Researcher: The target is mitochondrial glutaredoxin-2 from Bdelloidea: MALNSSLSAADHIQKLIHDYPVVIFSKSNCPYCNKAKKILSKYTLDNKYYVLELNQLSNTDEYQTELQKLTNDRTVPRIFIDGKCIGDEEDLENLEKTGDLKKQLEAIKDL

The starting antibody Fv, numbered sequentially along each chain: VH: QITLKESGPTLVKPTQTLTLTCTFSGFSLFSDDMAVSWIRQPPGKALEWLASILYDGKKYNNPSLKSRLTVTKDTSKNQVVLTMTNMDPVDTATYYCARGFDDSKSRGLFAVWGQGTLVTVSS VL: DIQMTQSPSSLSTSVGDRVTITCRASQGISDYLAWYQQKPGKAPKLLIYAADFLQSGVASRFSGSGSGTDFTFTISSLQPEDVATYFCQQYKSPPWTFGQGTKLEIK

Computed backbone of the complex, before any changes:
Amino acid sequence: MALNSSLSAADHIQKLIHDYPVVIFSKSNCPYCNKAKKILSKYTLDNKYYVLELNQLSNTDEYQTELQKLTNDRTVPRIFIDGKCIGDEEDLENLEKTGDLKKQLEAIKDL
Amino acid sequence: QITLKESGPTLVKPTQTLTLTCTFSGFSLFSDDMAVSWIRQPPGKALEWLASILYDGKKYNNPSLKSRLTVTKDTSKNQVVLTMTNMDPVDTATYYCARGFDDSKSRGLFAVWGQGTLVTVSS
Amino acid sequence: DIQMTQSPSSLSTSVGDRVTITCRASQGISDYLAWYQQKPGKAPKLLIYAADFLQSGVASRFSGSGSGTDFTFTISSLQPEDVATYFCQQYKSPPWTFGQGTKLEIK
């Protein structure tokens, strides 16, 4: 009988950042995660955007440990665009204010 | 639904130790990055933050009250306990517990509050 | 400690009026500023955080602005249920500190 086994936290993170141009690792009750999601909601991302709510998983700490290894920061929100970590909500807001976020997201759509 | 409720004595004599319990439901100290904080409000005056305890047990106390405050948690009972020593009439206030978050940006943000309990310090 | 100074201390105005309350921090707090509403006999309720971000379930007539040291809270059109005391609070660094409050009344 084949098991519907979940990926390890590390493998799941890698799959998400590979499969989706925009990924946010989030907690659903986190104020700054919600602010980051609102910034991204200004853009029509459809199926190019994935939100993983870590607080809804049974192994939340494993994901945050792997995010620490990958980005040197275990905190949420952790935001990836085109496979690269751009940082947290403050980093996203700075990209939005300068117009650089729009440029990065439009480059995905143009491909 | 998230709720918090303060319980403990409503009348305390000067020099006694106050012990207040915050009982909460709708979230877990193990599965959320949450913080529980104690805030008080003397009648007609501003709110004053007292202490916080984080999901991992890390604690923060207001330095103005530092040696008087102890905050502890009992995750099996979903409770946080505030102990405040050497009570004085100036400590008469409504005491609130509040839910915040265990992250560096929103640690001091108080999203959900209990109803509060008035503690009067009088001989 | 970061001290928060609100003005005015009280305000009396009419239903439908625009209300403005200001808050000043004694040193820079970026946008780590929250606004709370406290109705008589009740606990405070979080309305706004990050200076301008509306908490879920809060009416759109409430808004905030500012960064650094100077912040503004606005009610675009005062409603009867808005009778309350309003507090700003910094959450940049401990100890977390509150303004003295602005008591809002309706004429």
């Amino acid at each position: 009988m084949a098991l519907n086994s979940s990926l390890s936290a590390a493998d799941h993170i890698q799959k998400l950042i590979h499969d989706y141009p925009v990924v946010i690792f989030s907690k659903s009750n986190c104020p700054y995660c919600n602010k980051a999601k609102k910034i991204l909601s200004k853009y029509t991302l459809d199926n190019k955007y994935y939100v993983l709510e870590l607080n809804q998983l049974s192994n939340t700490d494993e994901y945050q440990t792997e995010l620490q290894k990958l980005t040197n920061d275990r905190t949420v929100p952790r935001i990836f665009i085109d496979g690269k970590c751009i940082g947290d909500e403050e980093d996203l807001e700075n990209l939005e204010k300068t117009g650089d976020l729009k440029k990065q997201l439009e480059a995905i759509k143009d491909l | 639904q998230i709720t918090l409720k303060e319980s403990g004595p409503t009348l305390v004599k000067p020099t006694q130790t106050l012990t207040l319990t915050c009982t909460f439901s709708g979230f877990s100290l193990f599965s959320d990055d949450m913080a529980v904080s104690w805030i008080r409000q003397p009648p007609g005056k501003a709110l004053e933050w007292l202490a916080s305890i984080l999901y991992d047990g890390k604690k923060y106390n207001n330095p103005s009250l530092k040696s008087r405050l102890t905050v502890t948690k009992d995750t099996s009972k979903n409770q946080v306990v505030l102990t405040m020593t050497n009570m004085d009439p100036v400590d008469t206030a409504t005491y609130y517990c509040a839910r915040g978050f265990d992250d560096s940006k929103s640690r001091g943000l108080f999203a959900v509050w209990g109803q509060g309990t008035l503690v009067t310090v009088s001989s | 400690d970061i001290q928060m100074t609100q003005s005015p201390s009280s305000l009396s105005t009419s239903v439908g009026d625009r209300v403005t309350i200001t808050c000043r921090a004694s040193q820079g707090i970026s946008d780590y500023l929250a606004w709370y509403q406290q109705k008589p006999g009740k606990a405070p309720k979080l309305l706004i955080y990050a200076a301008d971000f509306l908490q879920s379930g809060v009416a759109s007539r409430f808004s905030g602005s500012g960064s650094g040291t100077d912040f503004t809270f606005t009610i675009s059109s005062l409603q009867p249920e808005d009778v309350a005391t309003y507090f700003c609070q910094q959450y940049k660094s401990p100890p977390w500190t509150f303004g003295q409050g602005t008591k809002l009344e309706i004429k």

Modeller: Every structure and binding outcome here is computed, not measured.

Researcher: With H: and L: marking the antibody chains, and target residues unprefixed, what does H:Y55F in CDR-H2 do?

Modeller: It is predicted to be neutral. Neither ring touches the target steadily, so removing the hydroxyl costs no contact. The starting Fv remains the working design.

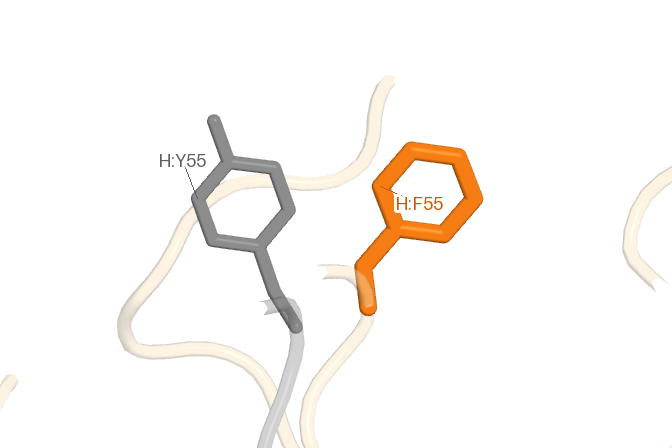
H:Y55F, with the old side chain gray and the new orange; target residues, otherwise blue, are too distant to appear. In every panel, a dashed line is a polar contact in that particular model; the description keeps to bonds found in a majority of the models.

Researcher: What about H:D33W, H:K105F and L:Y49M together?

Modeller: They are predicted to impair binding severely and are dropped. Originally, H:D33 in CDR-H1 forms a salt bridge with K27, H:K105 in CDR-H3 pairs with D88 and E89, and framework L:Y49 hydrogen-bonds to the P31 backbone. The hydrophobic replacements cannot supply those charges or that hydroxyl, but the mutant cannot be placed reliably, and no single swap can be blamed.

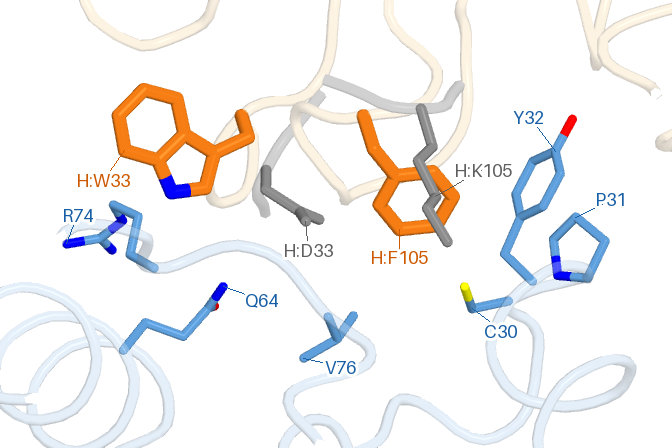
H:K105F and H:D33W with target Y32, Q64 and R74, the old binder overlaid on the new pose.

Researcher: And H:K105I alone?

Modeller: Predicted binding is about unchanged, so lysine stays. Isoleucine still rests against Y32 but gives up both salt bridges. Elsewhere, L:Y49 gains contact with Y32 and K35, while L:D31 loses its pairing with K35. The lysine's charge appears dispensable.

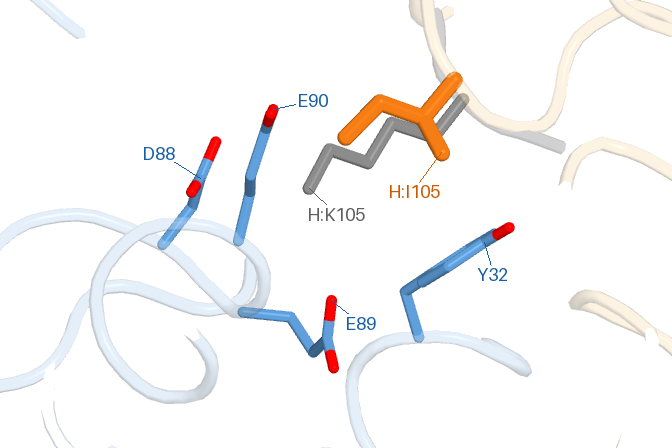
H:K105I beside target Y32, D88, E89 and E90.

Researcher: How does a mutant with H:F101V, H:L109F, L:Y32W and L:Y91Q fare?

Modeller: It is predicted to be neutral and is not kept. Both CDR-H3 positions still touch P31, though the smaller valine loses N29. In CDR-L1, tryptophan reaches K35 as well as Y32, while glutamine in CDR-L3 loses the hydrogen bond and packing with Y32. The pose shifts, and H:R107 meets Y32 and E90, perhaps compensating.

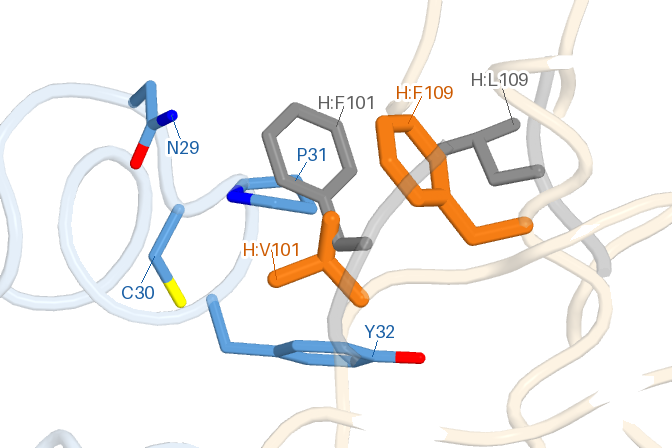
H:F101V and H:L109F with target N29, C30, P31 and Y32.

Researcher: What comes of H:D32N, H:F101R and L:F53L?

Modeller: This set is predicted to be strongly deleterious and is discarded. H:F101 normally covers N29 and P31, L:F53 in CDR-L2 lies along the helical K35 and K38, and H:D32 has no stable partner. Losing two rings and adding positive charge near several target lysines may hurt, but there is no dependable pose to confirm it.

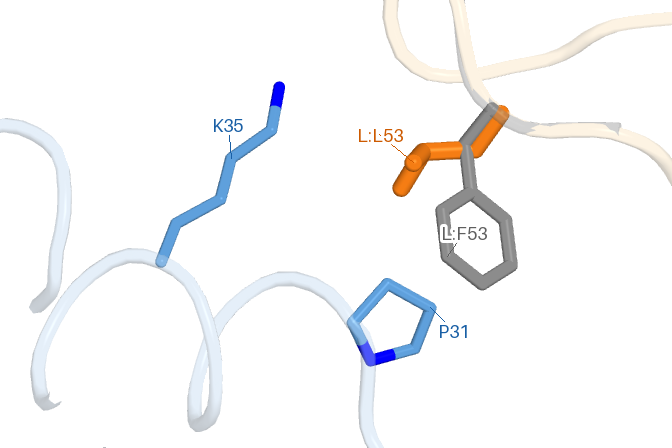
L:F53L with target P31 and K35, the old binder overlaid on the new pose.

Researcher: And H:M34A, H:Y55F, H:A111V and L:Y32K?

Modeller: Together they are predicted to improve binding, and all four enter the working design. L:K32 hydrogen-bonds to target Y32, replacing ring packing, and the larger H:V111 in CDR-H3 grazes P31. H:A34 and H:F55 make no lasting contact. H:D32 gains a hydrogen bond to N55, while the salt bridge from L:D31 to K35 goes. The credit cannot be divided among the swaps.

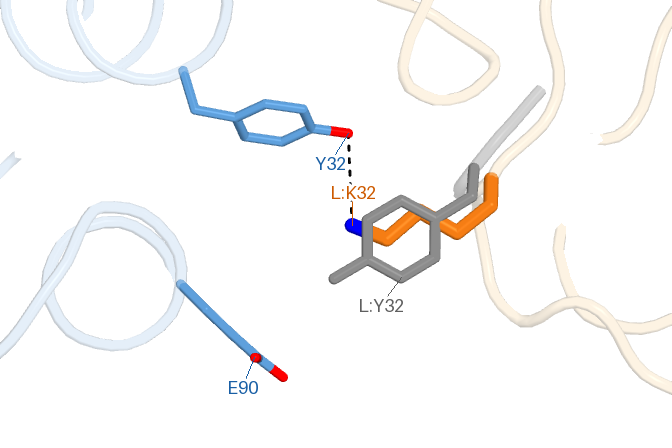
L:Y32K beside target Y32 and E90.

Researcher: What happens with H:S31Y, H:D32N, H:D33T and H:K105T?

Modeller: They are predicted to impair binding greatly, so none is retained. In the working design, H:S31 and H:D32 contact N55, H:D33 pairs with K27, and H:K105 with D88. The mutant's placement is uncertain; removing two neighbouring acids near K27 is one plausible cause of the decline.

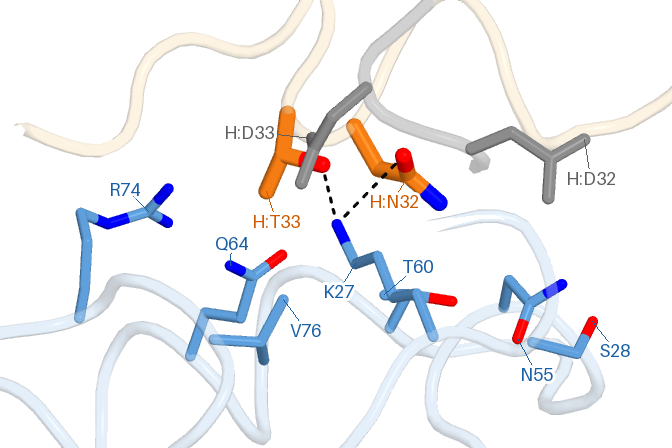
H:D33T and H:D32N with target residues including K27, N55 and Q64.

Researcher: How about H:S31T, H:K105S, L:K32Y and L:W96Y?

Modeller: That mutant is predicted to be deleterious and is set aside. H:T31 leaves N55 and only brushes T60, and H:D32 also loses N55. H:S105 keeps Y32 but cannot form the D88 salt bridge. The restored L:Y32 lacks lysine's hydrogen bond, and neither ring at L:96 engages the target. The lost polar contacts may outweigh new packing by H:F101 and H:D103.

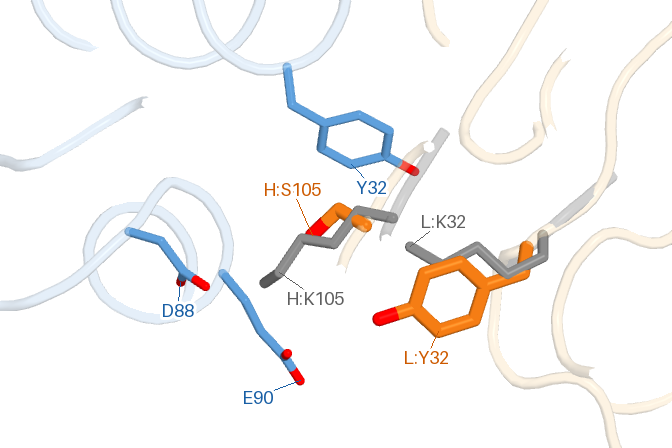
H:K105S and L:K32Y near target Y32, D88 and E90.

Researcher: What does H:D33F do by itself?

Modeller: It is predicted to be highly deleterious, so aspartate stays. The ring touches K27, N55 and T60 but cannot pair with the charge on K27. Hydrogen bonds from H:D32 to N55 and L:K32 to Y32 also vanish. Extra packing seems a poor substitute for these polar interactions.

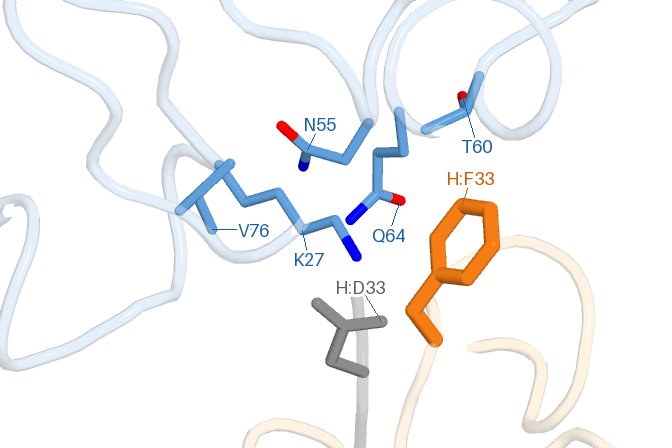
H:D33F among target K27, N55, T60, Q64 and V76.

Researcher: And L:Y49N?

Modeller: This swap is predicted to impair binding sharply and is rejected. Tyrosine lies against P31 and bonds to its backbone. Asparagine yields no trustworthy pose; a small polar amide probably suits the nonpolar proline ring poorly.

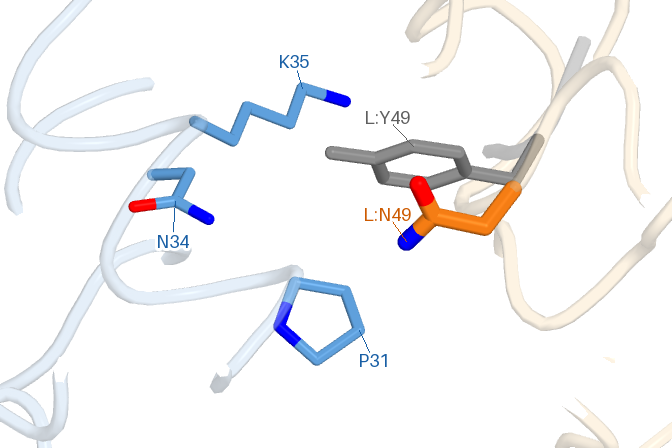
L:Y49N with target P31, N34 and K35.

Researcher: What about H:D33K?

Modeller: Reversing the charge is predicted to be severely deleterious, leaving the working design unchanged. Attraction to K27 presumably becomes repulsion, although the new contacts cannot be assigned with confidence.

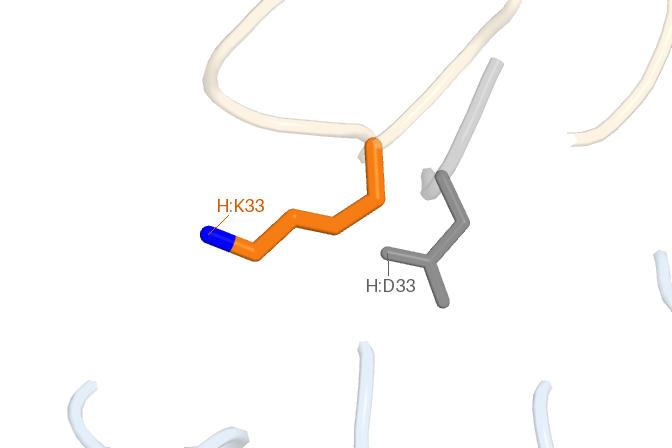
H:D33K, the old binder overlaid on the new pose, with no target residue near enough to draw.

Researcher: How do H:S31L, H:S106L and L:F53S turn out?

Modeller: They are predicted to impair binding and are not carried forward. H:L31 trades N55 for T60 and a backbone hydrogen bond with K27, while H:L106 in CDR-H3 sits more fully against Y32. L:S53 hydrogen-bonds to K35 but loses K38. L:D52 pairs with K35 yet approaches the like-charged E93, and L:A50 loses K35. Thinner packing along that helix may contribute.

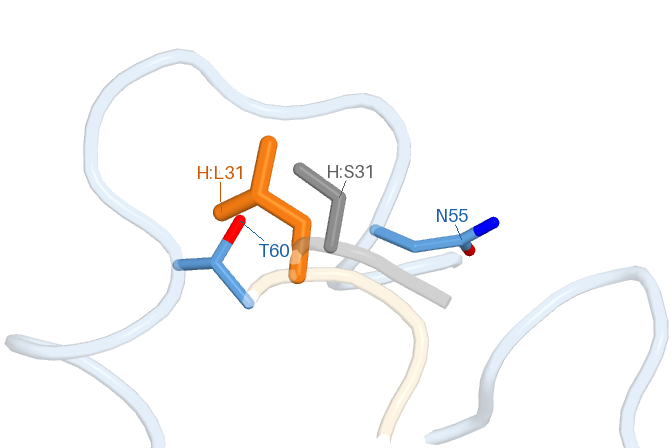
H:S31L near target N55 and T60.

Researcher: And H:D103S, H:K105I and L:Y49V?

Modeller: The trio is predicted to be beneficial and joins the working design. In CDR-H3, H:S103 meets T75, where aspartate had no steady partner. H:I105 exchanges the D88 salt bridge for packing across Y32, D88 and E90. L:V49 loses the backbone hydrogen bond but preserves nonpolar contact with P31.

The pose shifts: H:F101 gains N29 and C30, H:L109 moves from P31 to Y32, and H:D32 and L:K32 lose their hydrogen bonds. Since H:K105I is predicted to be neutral in the starting Fv, the gain probably involves the other swaps or the changed background.

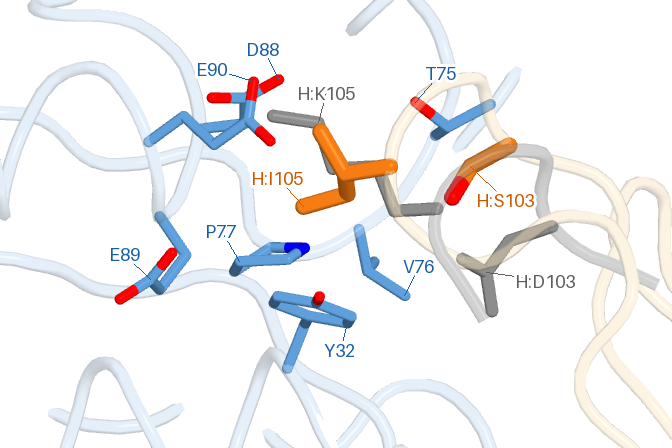
H:K105I and H:D103S with target residues including Y32, T75, D88 and E90.

Researcher: What does H:F30L in CDR-H1 do?

Modeller: It is predicted to improve binding and is kept. Neither side chain contacts the target steadily, but H:D32 gains a salt bridge with K27 as H:D33 stops resting against it. The smaller residue may let the loop settle differently.

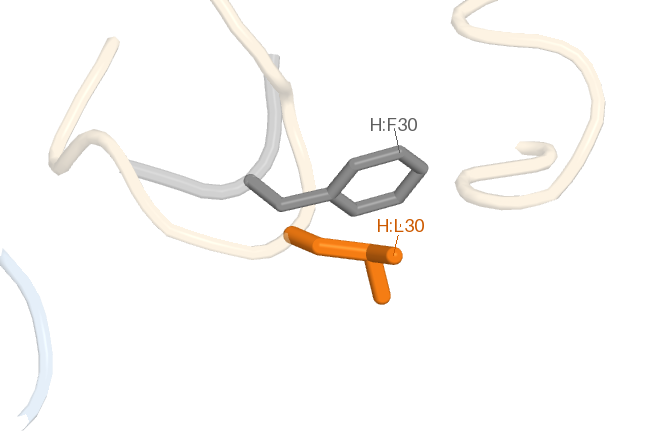
H:F30L, with no target residue close enough to show.

Researcher: Which design is best overall?

Modeller: The one carrying H:F30L, H:M34A, H:Y55F, H:D103S, H:K105I, H:A111V, L:Y32K and L:Y49V. It has a confidently modelled interface and is predicted to bind far better than the start: VH: QITLKESGPTLVKPTQTLTLTCTFSGFSLLSDDAAVSWIRQPPGKALEWLASILFDGKKYNNPSLKSRLTVTKDTSKNQVVLTMTNMDPVDTATYYCARGFDSSISRGLFVVWGQGTLVTVSS VL: DIQMTQSPSSLSTSVGDRVTITCRASQGISDKLAWYQQKPGKAPKLLIVAADFLQSGVASRFSGSGSGTDFTFTISSLQPEDVATYFCQQYKSPPWTFGQGTKLEIK

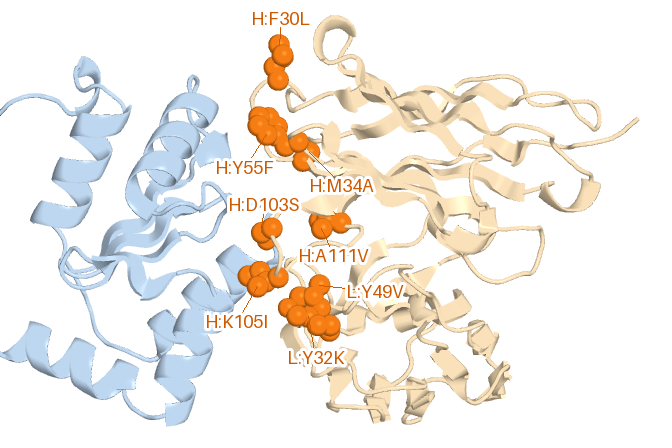
The final complex, target pale blue and binder pale orange, with side chains differing from the start as orange spheres.

Researcher: What does this target want from a binder?

Modeller: The predictions favor nonpolar cover for P31, from H:F101, H:V111 and L:V49, and for Y32, from H:I105, H:L109 and L:Y91, which adds a hydrogen bond. Alongside, the ring of L:F53 covers N34, K35 and K38, L:K32 pairs with E90, and small H:S103 meets T75, though no mutant isolates these three.

They also favor acidic side chains in CDR-H1, where H:D32 ends up paired with K27 and H:D33 hydrogen-bonded to Q64, and leucine over phenylalanine at H:30. They argue against an aromatic or positive residue at H:33 and a small polar one at L:49.